Student: What is the target, and where does the binder sit?

Tutor: It is the protein component of ribonuclease P, the enzyme that trims precursor tRNAs, from Planctomycetaceae. The site spans a helix, neighboring strands and loops, with exposed hydrophobic side chains amid arginines and lysines.

Student: The target sequence is MLDHSSMKTKSANSSTENSTGESQRFTRAQRLRSGRDFERVYARKLRAGNEHLLIFADRSPTQTTRIGLSVSRKNGNSVIRHRIRRLLKEAFRLAQHDIPEGIDMILIPRPGSNSTVLDYQKALVSLSRKLTRRIASD

The starting design, an 81-residue minibinder, is QNENEIDYENPIVQKFLDLFGDLFVAALKSPEAAEKIYKKLNKKLRKNGKKISKASYEWIKDESESIIDHAEDMKKEYKQQ

Computed backbone of the complex, before any changes:
């Protein structure tokens, strides 16, 4: 019964098989969700931004880069905000191998920017690299 | 200065970004602590508003409110623990 594909050994880590062997998923381990984590990141007062995103950052306590989302009501109604959250998660998923490891980031999208997934990808890569250099020099 | 752009490099804007962190931490503690920081932020914003772009002014005001809302949402999740 629990013979081949259904069980734990393979599915515990790699929940979905991909043709390339690289994970392209946005997992729960990559999420910054607790109030304590957000407090720590905000308290670091380390940030960078452009016309698409403002990012607050701190060194992650793990080796995994994690993102938290803060999408204000000024971005739109709940449907629009859900869409922006999906775009940000997709942008992170697609860009994650170009983003430095070991950084916690709170992503604050600029209301009214009409940013695309590609816009957010470029912003994530650029701003995260800037923030990582600043963490290293502090 | 372009009034339709947020100038993140502006030193006055940078000081407001520092207050965002203080506001989040205060809002996790209590509504009263958040209100104190929020009032301080708004007072500084009114005093310095002519020194920054209109877009920066409006964005700072909007994001400060959003940070309070976010902290309140996190307190809800946190308390369920």
């Amino acid at each position: 019964m629990l013979d081949h594909s259904s069980m734990k050994t393979k599915s515990a880590n790699s929940s979905t098989e991909n043709s390339t062997g690289e994970s392209q998923r946005f997992t729960r381990a990559q999420r910054l969700r607790s109030g304590r984590d957000f407090e720590r990141v905000y308290a670091r007062k380390l940030r960078a931004g452009n016309e698409h995103l403002l990012i607050f950052a701190d060194r992650s306590p793990t080796q995994t880069t994690r993102i938290g989302l803060s999408v204000s009501r000024k971005n739109g109604n709940s449907v629009i905000r859900h869409r922006i959250r999906r775009l940000l998660k997709e942008a992170f998923r697609l860009a994650q191998h170009d983003i430095p490891e070991g950084i916690d980031m709170i992503l604050i999208p600029r209301p009214g920017s009409n940013s695309t997934v590609l816009d957010y990808q470029k912003a994530l890569v650029s701003l995260s690299r800037k923030l990582t250099r600043r963490i290293a020099s502090d | 200065q372009n009034e339709n752009e947020i100038d993140y490099e502006n030193p006055i804007v940078q000081k407001f970004l520092d207050l965002f962190g203080d506001l989040f931490v205060a809002a996790l503690k209590s509504p009263e602590a958040a209100e104190k920081i929020y009032k301080k932020l708004n007072k500084k914003l009114r005093k310095n508003g002519k020194k920054i772009s209109k877009a920066s002014y409006e964005w700072i005001k909007d994001e400060s409110e959003s940070i309070i809302d976010h902290a309140e949402d996190m307190k809800k999740e946190y308390k369920q623990q």

Tutor: Every structure and outcome we discuss is computed, not measured. Mutations are always in the binder, and the residues they touch belong to the target.

Student: Trial 1 combines Y8L and G21Y. Loop residue Y8 lies against G49, N50 and L54 and hydrogen-bonds to the N50 backbone. G21, in helix 1, grazes Y42.

Tutor: The pair is predicted to weaken binding, and no reliable pose emerges. Leucine lacks tyrosine's ring and hydroxyl, while a ring replacing glycine may crowd the interface. Either could be responsible.

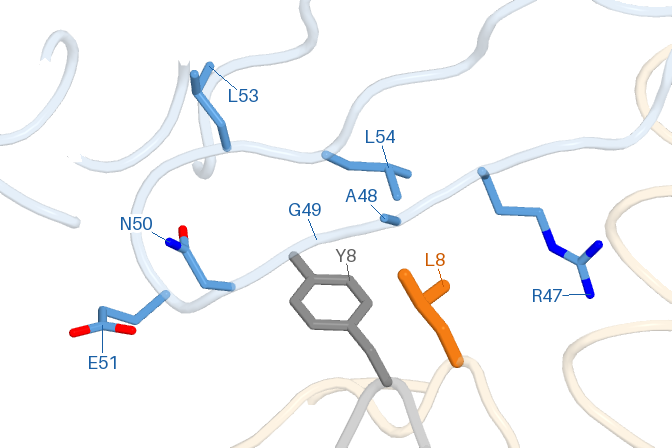
Y8L near target N50 and L54, with the old side chain gray, the new one orange and target residues blue. In every panel, a dashed line is a polar contact in that particular model; the text counts only contacts that most of the models share.

Student: Trial 2 is E9P with A55G. E9, in the loop, forms a salt bridge with K130, and A55 in helix 3 just brushes R110.

Tutor: A predicted loss, with the binder's placement uncertain. Proline removes a charge and restricts the backbone, and glycine tends to loosen helices, so both are suspects.

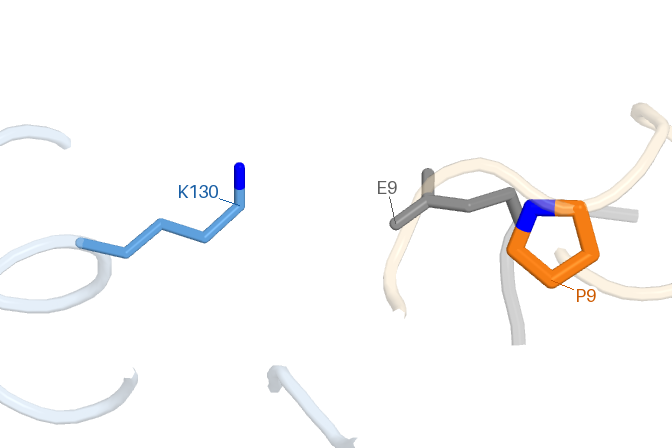
E9P with target K130.

Student: Trial 3 pairs I6L with F24I. Loop residue I6 rests on R110, and F24 in helix 1 sits against F38, E39 and Y42.

Tutor: The calculation disfavors this and finds no convincing pose. Isoleucine may cover that aromatic patch less well than a flat ring, though I6L could contribute.

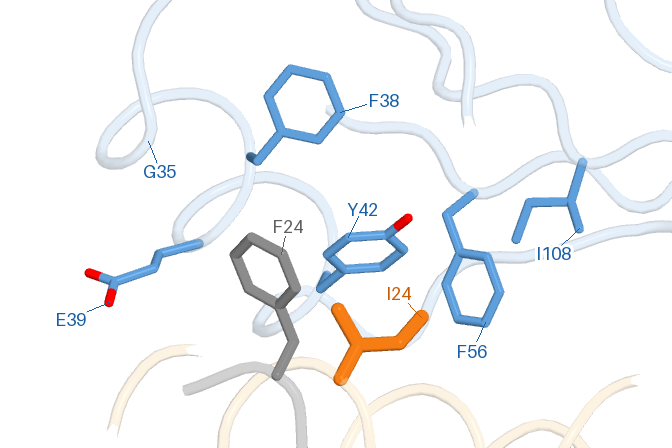
F24I beside target F38, E39 and Y42.

Student: Trial 4 brings E5T and H70Q. E5, in the loop, has no lasting contact. H70 in helix 3 touches F38 and the target's S70, hydrogen-bonding to the serine.

Tutor: These are predicted to strengthen binding, and both enter the parent sequence. Q70 keeps histidine's contacts and adds a hydrogen bond to the L69 backbone, while binder Y78 settles against R36. T5 still has no steady partner. A flexible amide reaching the strand is a plausible explanation, but neither mutation is tested alone.

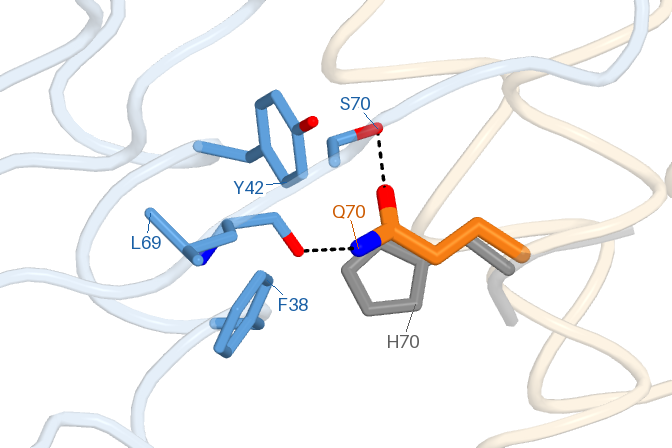
H70Q with target F38, L69 and S70.

Student: Trial 5 is D69R. In helix 3, binder D69 makes a salt bridge with R73.

Tutor: It is computed to be unfavorable. R69 lies against R73, and binder M74 gains contact with G35. Replacing an attraction with neighboring positive charges probably costs something in this parent sequence.

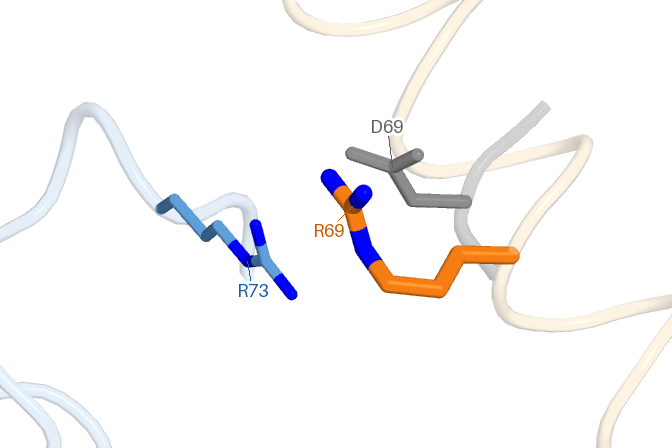
D69R next to target R73.

Student: Trial 6 combines Q14E and E65W. Q14 in helix 1 hydrogen-bonds to R47 through both side chain and backbone. E65 in helix 3 only skims K74.

Tutor: Together they give a predicted loss. E14 keeps the backbone bond and forms a salt bridge with R47, while W65 finds no stable partner. An exposed tryptophan might be the cost, but the contacts don't settle it.

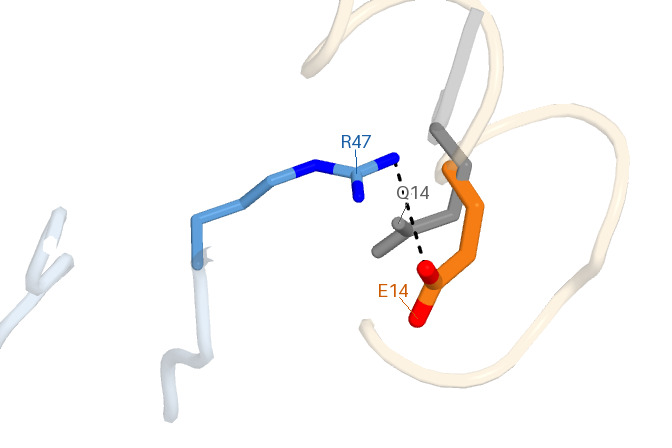
Q14E with target R47.

Student: Trial 7 is L17F with F24Y. L17 in helix 1 leans on R47 and L54, and F24 on F38, E39 and Y42.

Tutor: Binding is predicted to weaken sharply, leaving no trustworthy pose. Both side chains grow, so crowding at either position is possible.

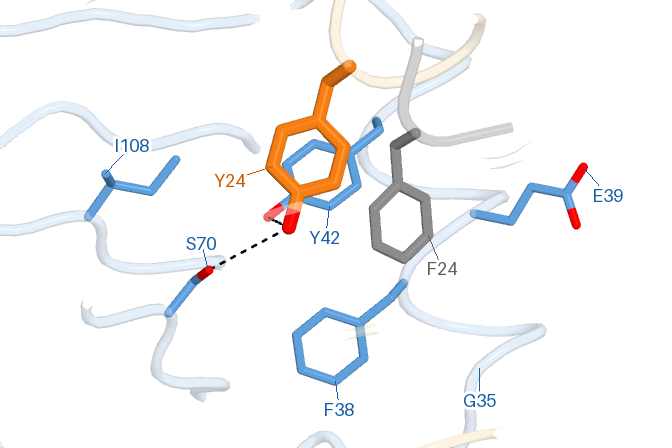
F24Y among target F38, E39 and Y42.

Student: Trial 8 changes the loop residue resting on R110, with I6Y.

Tutor: The calculation disfavors it. Y6 stays on R110 and hydrogen-bonds to the P111 backbone. Binder W59 also reaches R110, but Y78 leaves R36. The larger ring may shift the binder, trading a distant contact for local ones.

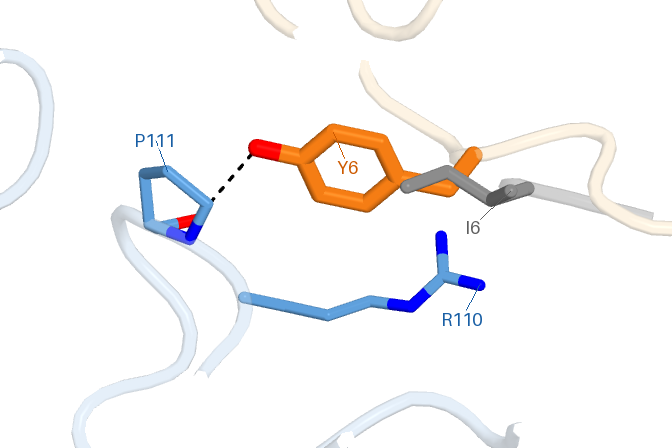
I6Y beside target R110 and P111.

Student: Trial 9 joins Y8F and D62E. Y8 touches G49, N50 and L54, with its hydrogen bond to the N50 backbone. D62 in helix 3 lies against K74 and forms a salt bridge with it.

Tutor: The result is a predicted loss. Both replacements keep their packing, but the hydrogen bond and salt bridge disappear, as does binder Y78's contact with R36. Even conservative changes can spoil polar geometry, though the blame cannot be divided here.

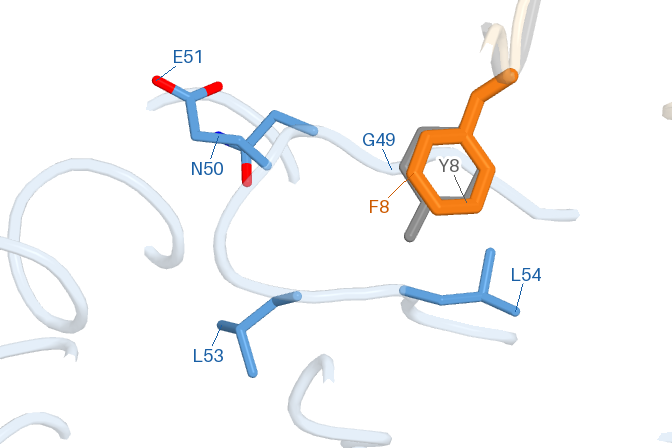
Y8F near target G49, N50 and L54.

Student: Trial 10 is D69Q, at the aspartate paired with R73.

Tutor: This is predicted to weaken binding. Q69 makes no persistent contact, and binder Y78 loses R36. A neutral amide apparently cannot replace the charge pair in this parent sequence.

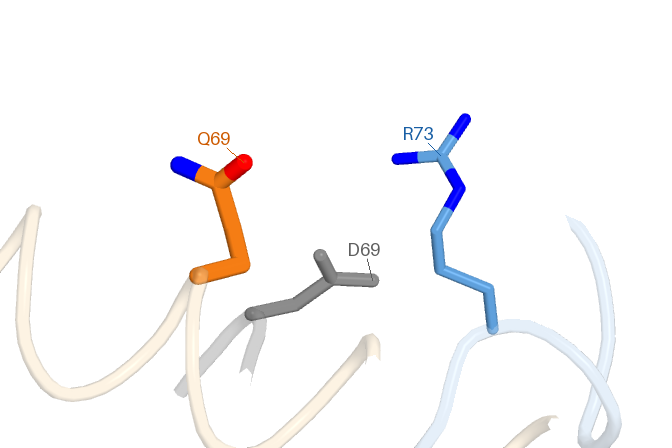
D69Q with target R73.

Student: Trial 11 is Q70Y. Binder Q70 touches F38 and hydrogen-bonds to target S70 and the L69 backbone.

Tutor: A large predicted loss, and the pose is unresolved. Tyrosine is probably too bulky and rigid for the space.

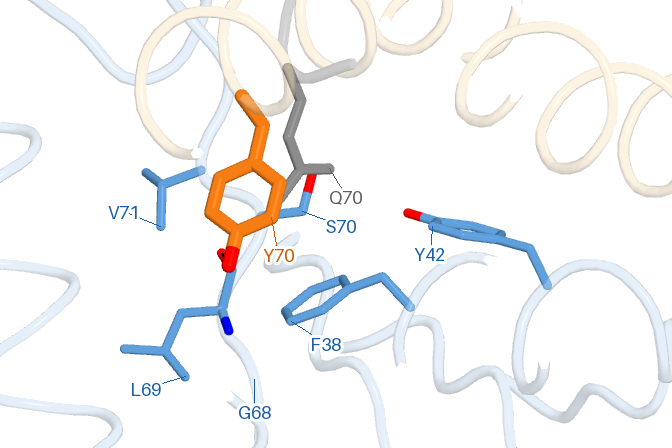
Q70Y near target F38, L69 and S70.

Student: Trial 12 is Q70N, replacing the same glutamine between F38 and the strand.

Tutor: It is computed to be unfavorable. N70 retains the bond to target S70, but loses the L69 backbone bond and the packing. Asparagine offers the same amide one carbon shorter, so reach seems to matter.

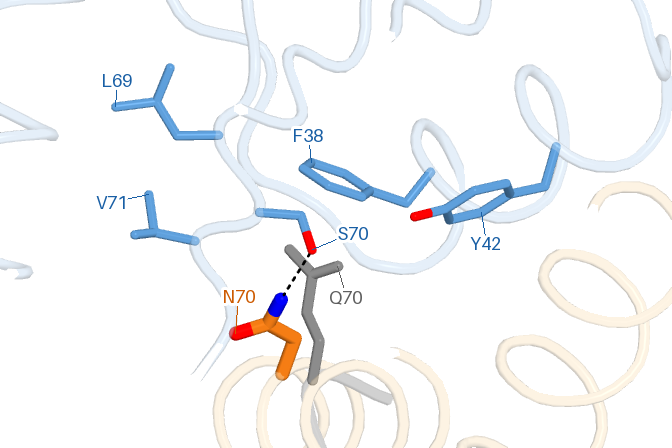
N70 replacing Q70, with target F38, L69 and S70.

Student: Trial 13 is E63Q. In helix 3, E63 makes only glancing contact with S72, I108 and P111.

Tutor: The calculation strongly favors it, and it joins the parent sequence. Q63 hydrogen-bonds to target S70 and nestles against I108. Binder D62 trades its K74 salt bridge for hydrogen bonds to S72 and the K74 backbone, binder E58 pairs with K74, and Y78 leaves R36. A neutral amide is probably easier to bury beside I108 than a carboxylate, and it can donate hydrogen bonds as well as accept them.

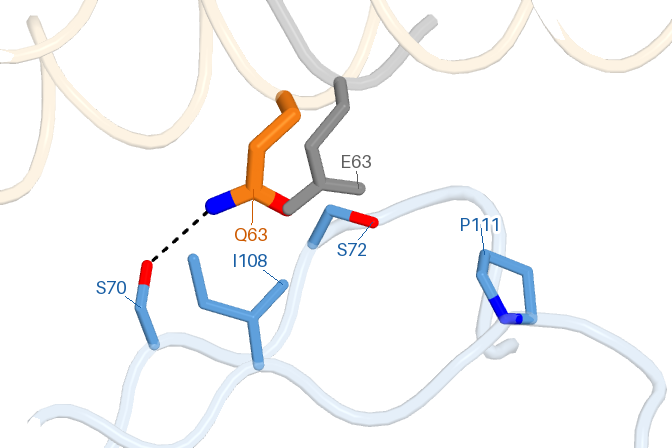
E63Q with target S70, S72 and I108.

Student: Trial 14 is L17Q, at the leucine lying on R47 and L54.

Tutor: That is a predicted gain, also carried forward. Q17 keeps both contacts and adds a hydrogen bond to R110. The binder's loop readjusts, with I6 moving from R110 to P111, and Y8 from G49 and L54 toward E51 and R110. Glutamine likely suits this mixed surface because its methylenes pack while its tip meets arginine.

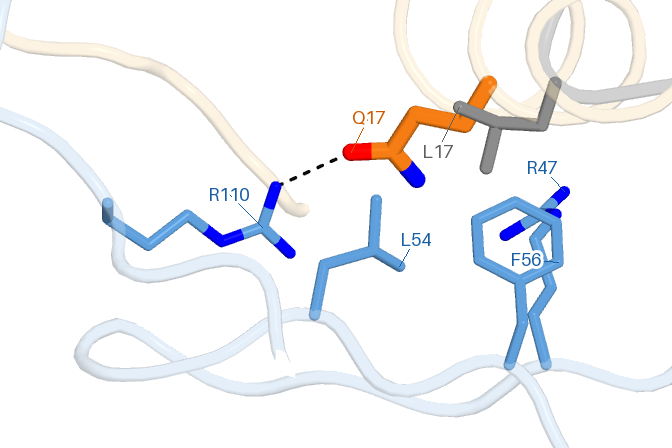
L17Q with target R47, L54 and R110.

Student: Trial 15 combines Y8Q and F24K. Y8 now touches N50, E51 and R110 and hydrogen-bonds to E51. F24 still lies on F38, E39 and Y42.

Tutor: The pair is computed to be highly unfavorable, with no dependable pose. Both rings vanish, and lysine brings a charge to a largely aromatic patch. Either loss could matter.

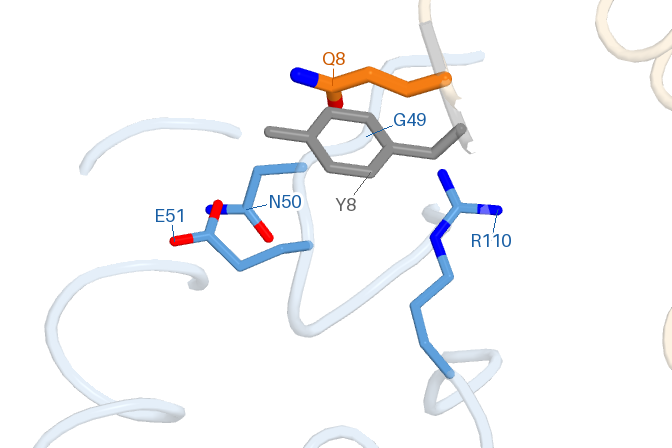
Y8Q laid onto the parent sequence's pose, near target N50, E51 and R110.

Student: Trial 16 applies D69R to the current parent sequence, where D69 still pairs with R73.

Tutor: Predicted binding is essentially unchanged, so the parent sequence stays. R69 again lies against R73, with like charges close. The contacts don't explain the difference from trial 5. Perhaps the intervening mutations make this salt bridge less important.

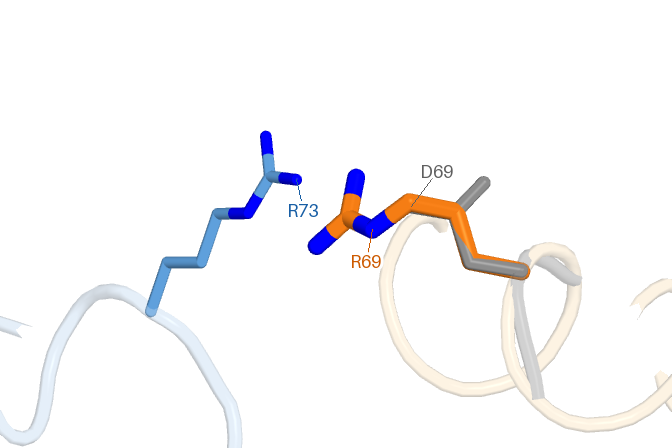
D69R beside target R73.

Student: Which design is best overall?

Tutor: The one carrying E5T, L17Q, E63Q and H70Q. It is predicted to bind far more strongly than the start, with a confidently modelled interface. Its sequence is QNENTIDYENPIVQKFQDLFGDLFVAALKSPEAAEKIYKKLNKKLRKNGKKISKASYEWIKDQSESIIDQAEDMKKEYKQQ

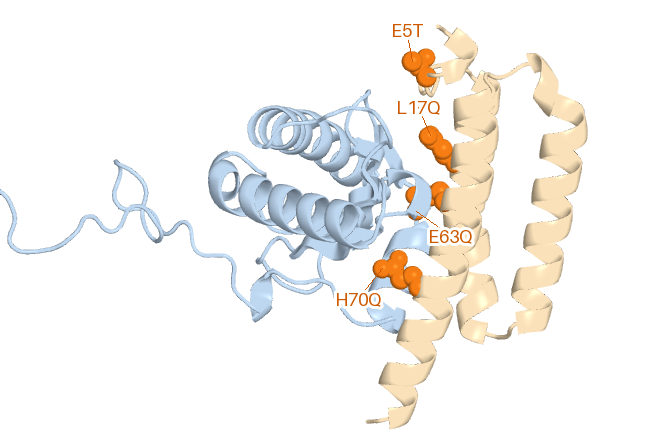
The final complex, with the target pale blue, the binder pale orange and side chains that differ from the start as orange spheres.

Student: So what does this target want from a binder?

Tutor: The predictions favor glutamines where packing and hydrogen bonding meet: Q63 at target S70, S72 and I108, Q70 at target S70 and the L69 backbone, and Q17 at R47, L54 and R110. Hydrophobic support comes from binder F24 on F38 and Y42, F20 on L54 and F56, and W59 on L54 and P111, with Y8 holding the loop around E51. The evidence for F24 and Y8 comes only from paired mutations, and F20 and W59 are never varied.

Around the rim, binder D18, D22, E58 and D69 pair with target R47, K45, K74 and R73, although the value of D69 depends on context. The predictions argue against an acid at binder position 63, a shorter or much bulkier side chain at 70, and tyrosine at 6. They also caution against assuming that an extra salt bridge or hydrogen bond improves the whole interface.